# Designing a minibinder against a Hymenobacter protein

The target is a nucleotidyltransferase family protein from Hymenobacter.

Target sequence: MSPEHEQLYRRTLHALVEAGLEFCVIGSLALRWQCPTLAHWPAHDCDLLVPFDVAQLNRLVQLLQATGWELTLWQKPVPVPLTEAQLRGKYYLRARWQGAILDLSYENAFMRWEEFAPERHWQAGLPLASVPHLLYQCIRRNTPADREILRLCQAAGEASS

Starting binder: EEEEEEEEEEEDFDLKEYIDKALDLLDKIKKTFGIGTSPFFKRIEEKLRKYRKRGSDDVDDDEVEEVKAMYALLKLILKMLR

Folding the sequences together gives this model.
């Protein structure tokens, strides 16, 4: 991840917090920011978990577009305003800016907003999904990258004993 | 020290043994770190006790994989929190 993209993500996320919008950062970026062992993990995208709330999703779209992000819903320009019928079954919105990718996951069978939100960890003014929630997703998904994350976390825990 | 490191990959555990080990790990985590108010860990405990109560009668392969994942998580969390 380039320093320019990481700074862009942080500025964007702070703007969302300032606007009172609900989200939490998920994925390898949330782990990278919380786990010193993963400080050099090559995260590329920023992934957010957001509630399935049509009014809030429209506010998210308006703010992101106003700041320069280009948003799509399944590879087409996002309709403005979004309706529940357009959102249902589509899972996430994607925002792009010069190679940076910010995904807004509003519909995920394995990550429910109601379960993640109460346990969010606030770090430097940003809401991150809890480490136990994130590691459980790595275990369940079990991609090669997930296995390496788990290996690094386990090795660090053993070294500290 | 009596306790030996378990070699999970070489032993054939039935589902109840996995669940009982996971519940033991959860108890250790609670005692060490006082996490009894976490809804996530409470839900893990509820699922483990539900599957344990059903036994081998009606626990499918997806549910077995869920138990293994919860056990792996609890092992990792306990190691990271030491």
């Amino acid at each position: 991840m380039s320093p320019e993209h990481e700074q862009l993500y942080r500025r964007t996320l702070h703007a969302l917090v300032e606007a009172g919008l609900e989200f939490c950062v998920i994925g390898s970026l949330a782990l990278r920011w919380q786990c010193p062992t993963l400080a050099h993990w090559p995260a590329h995208d920023c992934d957010l978990l957001v509630p399935f709330d049509v009014a809030q999703l429209n506010r998210l779209v308006q703010l992101l577009q106003a700041t320069g992000w280009e948003l799509t819903l399944w590879q087409k320009p996002v309709p403005v305003p979004l309706t529940e019928a357009q959102l249902r079954g589509k899972y996430y919105l994607r925002a792009r800016w010069q190679g940076a990718i910010l995904d807004l996951s509003y519909e995920n069978a394995f990550m429910r907003w109601e379960e993640f939100a109460p346990e969010r960890h606030w770090q430097a003014g940003l809401p991150l999904a809890s480490v136990p929630h994130l590691l459980y997703q790595c275990i369940r998904r079990n991609t090669p990258a997930d296995r390496e994350i788990l290996r690094l976390c386990q090795a660090a825990g053993e070294a500290s004993s | 020290e009596e306790e030996e490191e378990e070699e999970e990959e070489e032993e054939d555990f039935d589902l109840k043994e996995y669940i009982d080990k996971a519940l033991d790990l959860l108890d250790k985590i609670k005692k060490t770190f006082g996490i009894g108010t976490s809804p996530f860990f409470k839900r893990i405990e509820e699922k483990l006790r539900k599957y344990r109560k059903r036994g081998s009668d009606d626990v499918d392969d997806d549910e077995v994989e869920e138990v293994k994942a919860m056990y792996a998580l609890l092992k990792l969390i306990l190691k990271m929190l030491r």

All structures and binding effects here are predicted by computation rather than measured.

## 1. Positions 41 and 77

Our template, the best design so far, is initially the starting binder. Its F41 (helix 2) and I77 (helix 3) both rest against target P132. Do the mutations F to Y at position 41 and I to K at position 77 affect binding?

They seem to: predicted binding weakens sharply, so the template stays. Both replacements only graze P132, whose nonpolar ring probably prefers hydrophobic neighbours to a hydroxyl or a charge.

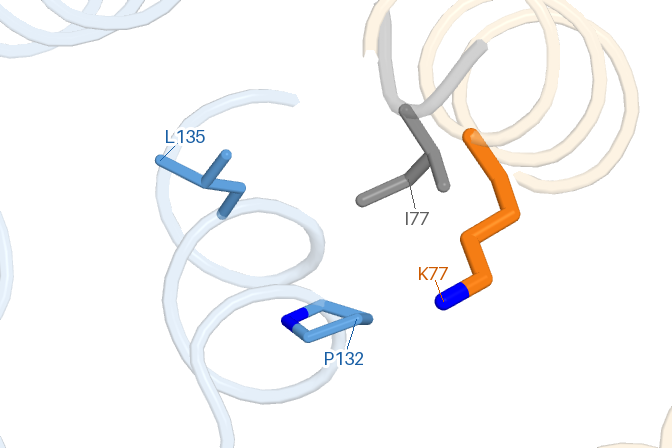
I to K at position 77 near target P132 and L135, with the old side chain gray, the new orange and target residues blue. Dashes in these pictures mark polar contacts in a single prediction; the description keeps to bonds found in a majority of the models.

## 2. Positions 1, 6 and 81

Binder E1, E6 and L81 make no lasting contact with the target. How would you characterise E to P at position 1, E to D at position 6 and L to S at position 81?

Predicted binding improves, and this mutant becomes the template. The new residues also stay off the target, so contacts don't explain the gain.

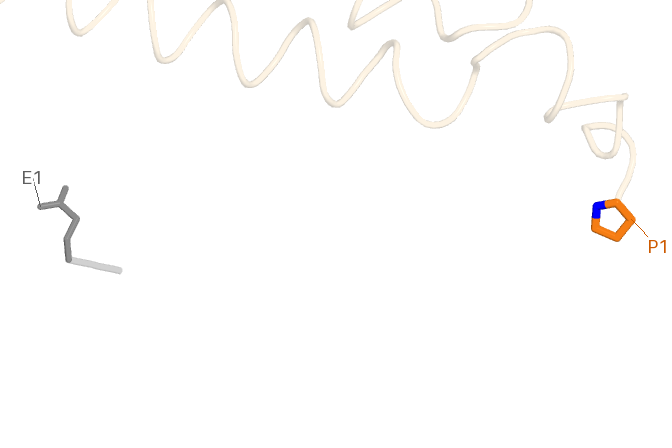
E to P at position 1, old binder overlaid on the new pose, with no target residue nearby.

## 3. Positions 39, 40 and 43

In helix 2, P39 leans on target E119, F40 hydrogen-bonds to E119 through its backbone and packs against P132, H133 and Y136, and R43 forms a salt bridge with E115. Do P to A at position 39, F to L at position 40 and R to N at position 43 raise binding?

They don't; predicted binding falls steeply. L40 keeps the packing partners, but the backbone bond shifts to A39, N43 leaves E115, and binder A69 loses target Y136 and R140. Smaller side chains may seat the binder less well.

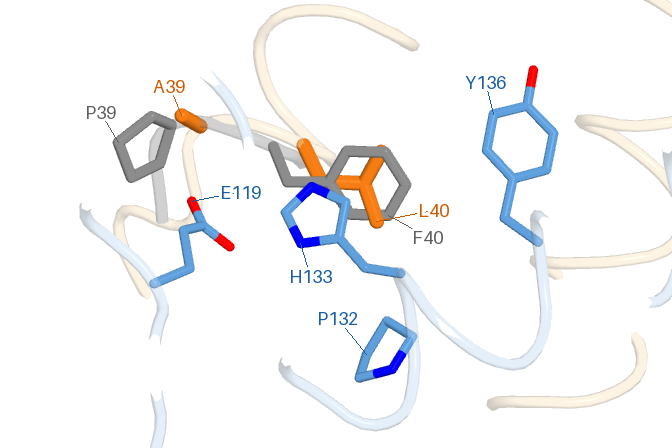
F to L at position 40 and P to A at position 39, with target E119, P132, H133 and Y136.

## 4. Positions 3 and 11

E3 and E11, in helix 1, have no steady target partner. What would you expect from E to F at position 3 and E to N at position 11?

Expect roughly unchanged binding, and we keep the template. Even the large aromatic ring finds nothing on the target to hold.

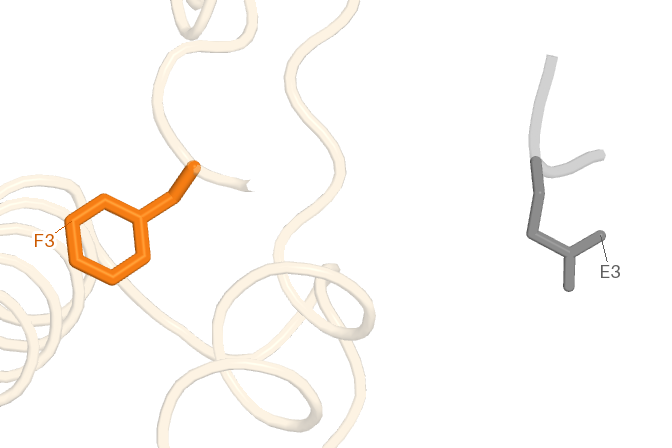
E to F at position 3, old binder overlaid on the new pose, with no target residue nearby.

## 5. Positions 4 and 43

Binder E4 is off the interface, while R43 lies against target E115 and pairs with its charge. Do E to D at position 4 and R to K at position 43 affect binding?

They don't appear to in the model, and neither is kept. K43 packs less but preserves the salt bridge, suggesting that either positive side chain serves.

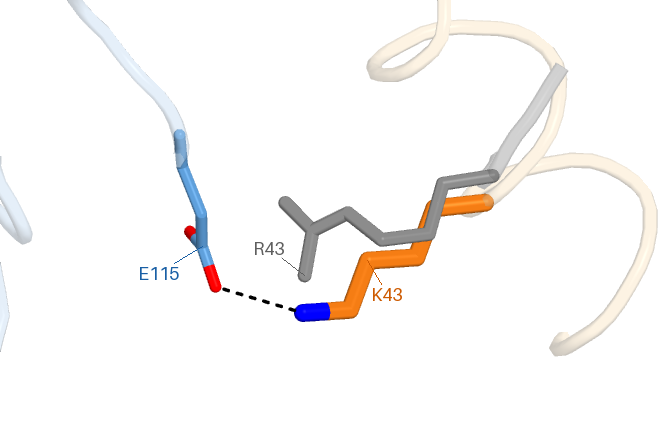
R to K at position 43, beside target E115.

## 6. Positions 17, 29 and 46

Binder E17, I29 and E46 have no regular target contacts. What outcome follows E to Q at position 17, I to L at position 29 and E to R at position 46?

Computed binding is essentially unchanged, as is the template. The replacements remain off the interface, probably why even a charge reversal passes unnoticed.

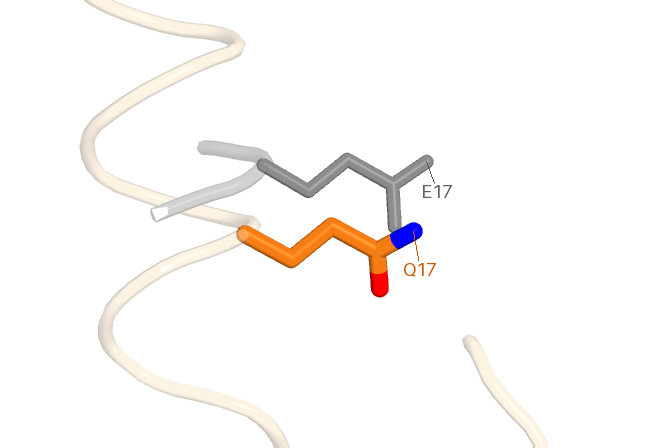
E to Q at position 17, with no target residue nearby.

## 7. Positions 39 and 66

Binder P39 sits against target E119, and E66, in helix 3, brushes Y136 and R140. Do P to N at position 39 and E to Y at position 66 raise binding?

No, they greatly lower predicted binding, leaving no reliable pose. Proline's rigidity may shape the start of helix 2, or tyrosine may crowd the interface edge.

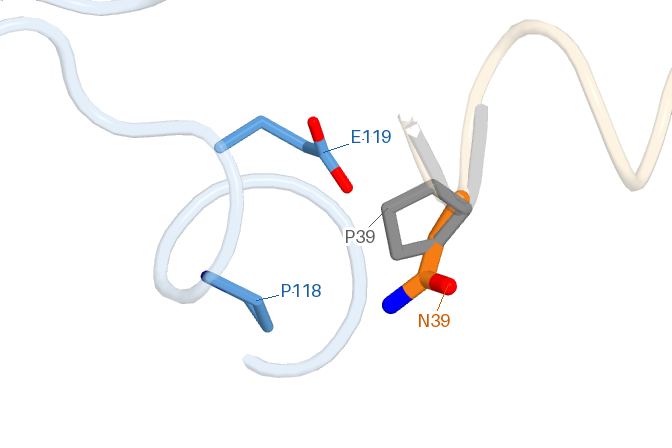
P to N at position 39, near target P118 and E119.

## 8. Positions 41 and 80

Binder F41 touches target P132, and M80, in helix 3, contacts L135 and C153. What should F to Y at position 41 and M to L at position 80 do?

Expect much weaker binding. Y41 still meets P132, but L80 keeps only C153, perhaps lacking methionine's reach. Y41 also appears in mutant 1, making it a suspect, though it is never tested alone.

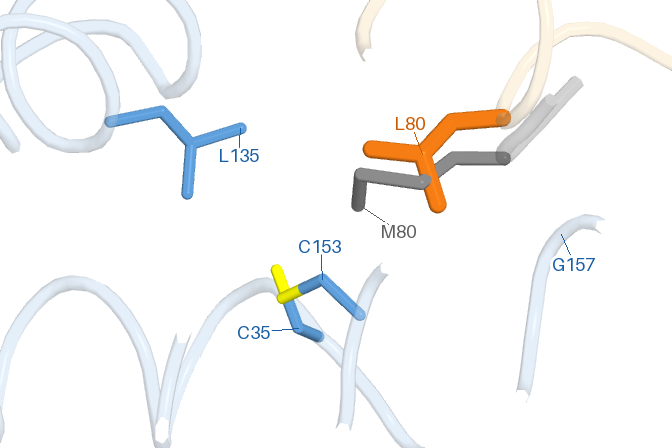
M to L at position 80, with target C35, L135, C153 and G157.

## 9. Positions 43, 76 and 79

Binder R43 pairs with target E115, L76 nestles against L135, C153 and Q154, and K79 touches Q154 and pairs with E158. Do R to Y at position 43, L to H at position 76 and K to H at position 79 affect binding?

They seem to: modelled binding is far weaker, and the binder's placement becomes uncertain. Removing positive charges while putting a polar ring on a largely hydrophobic patch plausibly explains it.

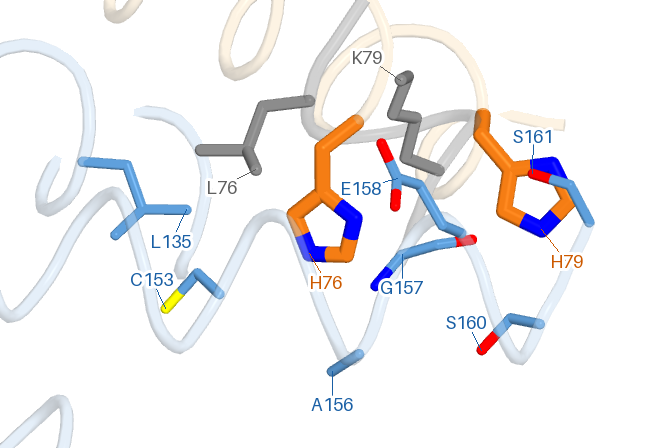
L to H at position 76 and K to H at position 79, with target residues including L135, C153 and E158.

## 10. Positions 2 and 4

Neither E2 nor E4, in helix 1, engages the target. How would you describe the effect of E to T at position 2 and E to D at position 4?

Predicted binding stays about level, and the template stands. T2 and D4 gain no contacts, so this acidic stretch seems tolerant.

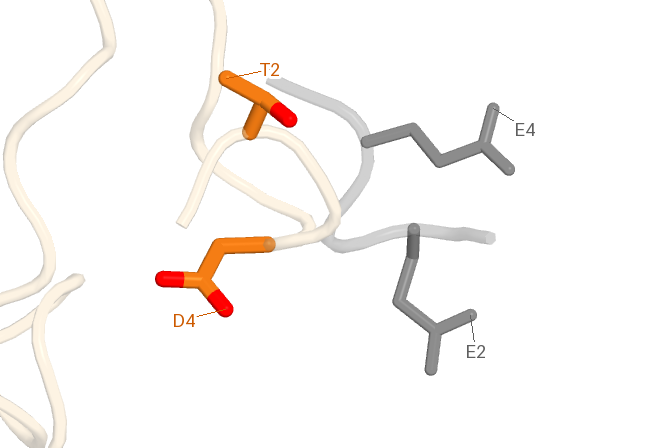
E to T at position 2 and E to D at position 4, old binder overlaid on the new pose, with no target residue nearby.

## 11. Positions 66 and 80

Binder E66 skims target Y136 and R140, while M80 lies against L135 and C153. Do E to H at position 66 and M to Q at position 80 strengthen binding?

They don't; predicted binding drops heavily, with no dependable pose. Glutamine is nearly methionine's size, but its polar amide probably suits this greasy spot poorly. H66 may contribute too.

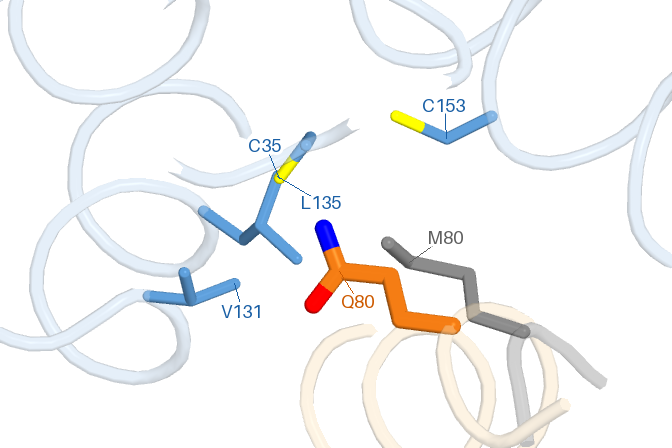
M to Q at position 80, overlaid on the template's pose, with target C35, V131, L135 and C153.

## 12. Positions 40, 43 and 76

Binder F40 covers target P132, H133 and Y136, R43 pairs with E115, and L76 meets L135, C153 and Q154. What would you expect from F to N at position 40, R to K at position 43 and L to V at position 76?

Expect far weaker binding, and no settled pose. K43 is tolerated in mutant 5, so lost hydrophobic bulk at 40 and 76 is the likelier cause.

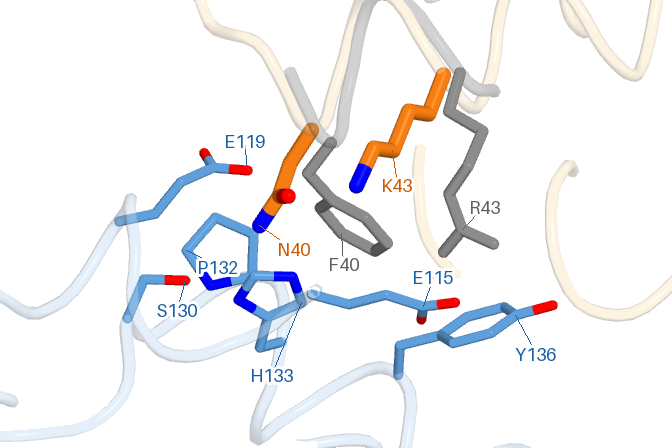
F to N at position 40 and R to K at position 43, overlaid on the template's pose, with target residues including E115, P132 and Y136.

## 13. Positions 39 and 73

Binder P39 rests on target E119, and L73, in helix 3, fits among P132, L135, Y136 and I139. Do P to K at position 39 and L to W at position 73 alter binding?

Apparently so: predicted binding weakens. W73 keeps those partners and hydrogen-bonds to the P132 backbone, but K39 only grazes E114, E115 and E119. Binder F40 loses its hold on E119 and P132, and R43 approaches the like-charged target R112. The new bond seems not to repay this rearrangement.

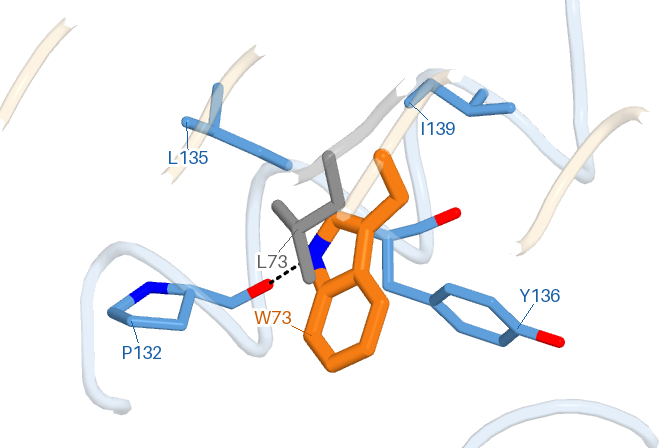
L to W at position 73, among target P132, L135, Y136 and I139.

## 14. Positions 69 and 80

In helix 3, A69 touches target Y136 and R140, and M80 touches L135 and C153. How do A to G at position 69 and M to F at position 80 fare?

Predicted binding is severely impaired, and the pose is in doubt. Glycine removes a packing group and tends to loosen helices, while a rigid ring may not fit where flexible methionine does.

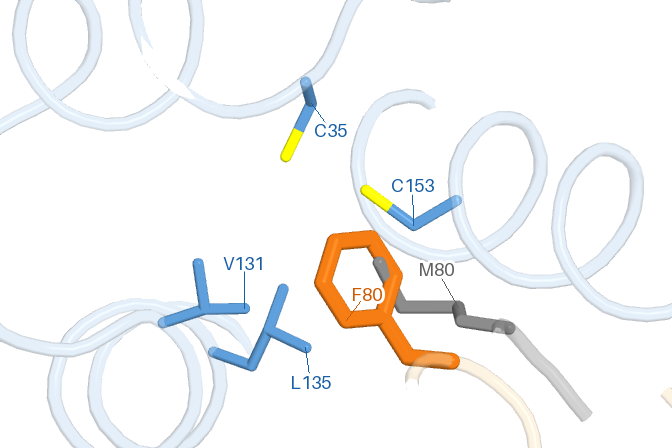
M to F at position 80, with target C35, V131, L135 and C153.

## 15. Positions 40, 41 and 76

Binder F40 and F41 share target P132, with F40 also reaching H133 and Y136, while L76 contacts L135, C153 and Q154. Do F to L at positions 40 and 41 and L to R at position 76 raise binding?

No, computed binding plunges, and no trustworthy pose emerges. Leucines offer less surface than rings, and arginine's charge is probably costly beside L135.

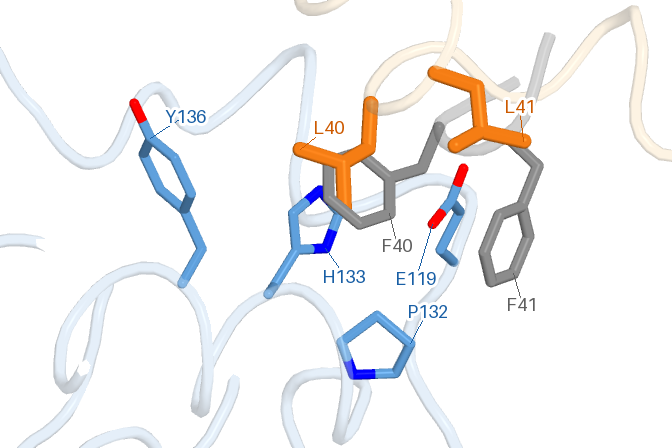
F to L at positions 40 and 41, with target E119, P132, H133 and Y136.

## 16. Positions 43 and 73

Binder R43 pairs with target E115, and L73 sits among P132, L135, Y136 and I139. What do you anticipate from R to K at position 43 and L to Y at position 73?

Expect much weaker binding, with the placement unresolved. Given the earlier tolerance of K43, Y73 is the probable cause. As with tryptophan, the site may lack room for an aromatic ring.

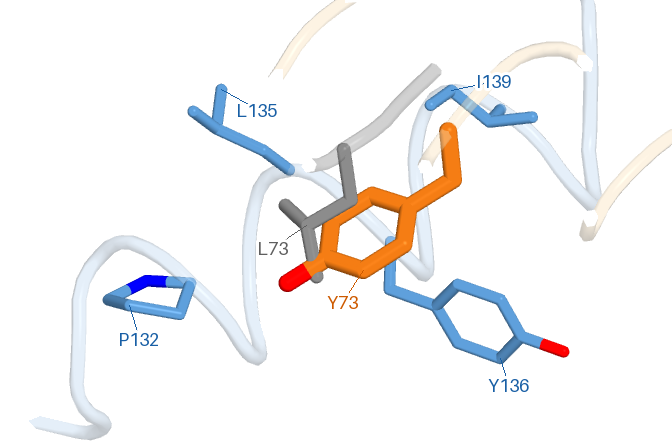
L to Y at position 73, among target P132, L135, Y136 and I139.

## 17. Positions 69 and 82

Binder A69 contacts target Y136 and R140, and the terminal R82 brushes S160 and S161. Do A to I at position 69 and R to Q at position 82 affect binding?

They seem to: predicted binding improves, and this mutant becomes the template. I69 keeps alanine's partners and adds I139, while Q82 merely skims G157, S160 and S161. Fuller hydrophobic packing is a plausible reason, though neither mutation is isolated. The gain comes despite binder R43 losing its salt bridge and M70 leaving target Y136.

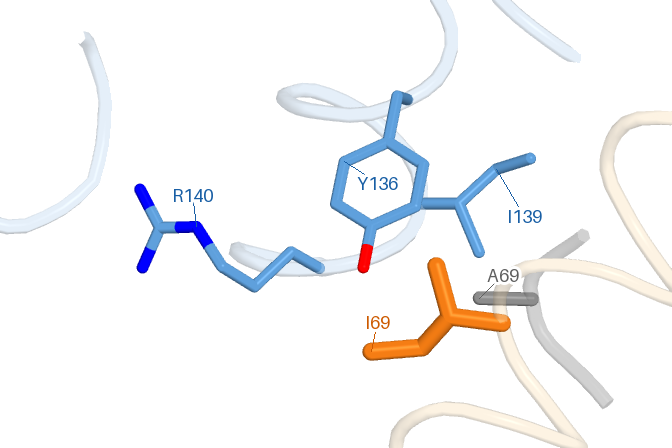
A to I at position 69, beside target Y136, I139 and R140.

## 18. Positions 40 and 76

Binder F40 lies against target P132, H133 and Y136, and L76 against L135, C153 and Q154. How would you characterise F to H at position 40 and L to H at position 76?

Predicted binding is greatly impaired, with no convincing pose. Histidine supplies a ring, but probably too polar a one for these patches.

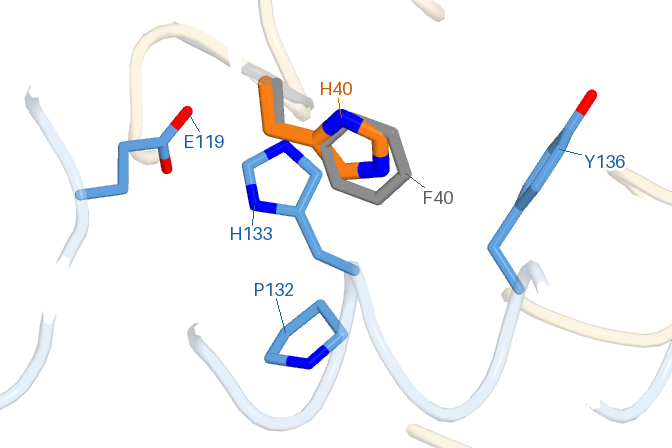
F to H at position 40, overlaid on the template's pose, with target E119, P132, H133 and Y136.

## What the target favors

The best design is mutant 17, predicted to bind better than the start, with a confidently modelled interface. It carries P1, D6, I69, S81 and Q82.

Final binder: PEEEEDEEEEEDFDLKEYIDKALDLLDKIKKTFGIGTSPFFKRIEEKLRKYRKRGSDDVDDDEVEEVKIMYALLKLILKMSQ

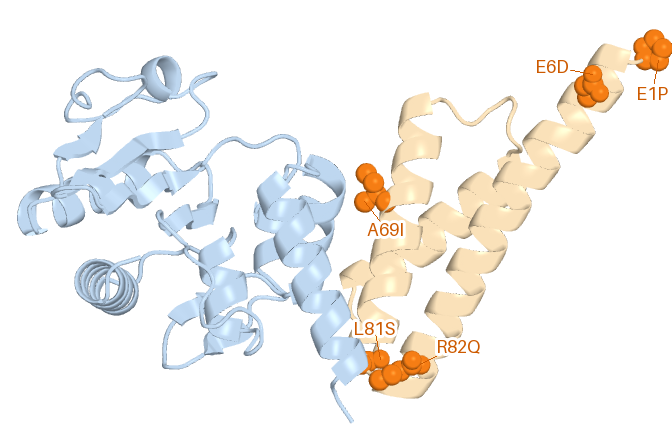
The final complex, target pale blue and binder pale orange, with side chains that differ from the start as orange spheres.

The predictions favor a closely fitted hydrophobic face from helices 2 and 3. Keep phenylalanines at binder positions 40 and 41 against target P132, with F40 extending to H133 and Y136. Helix 3 favors aliphatic side chains: I69, A72 and L73 around target I139, I77 on P132, and L76 and a flexible M80 on L135 and C153.

At the rim, the favored design holds target E119 with S38, P39 and the F40 backbone, and pairs K79 with E158. The salt bridge from position 43 to E115 appears dispensable, and the helix 1 positions tried are tolerant.

The predictions argue against polar or charged residues in the hydrophobic face, smaller side chains at 40 or 76, aromatic rings at 73 or 80, and replacing P39. Because every mutant combines mutations, these preferences for individual positions remain inferences.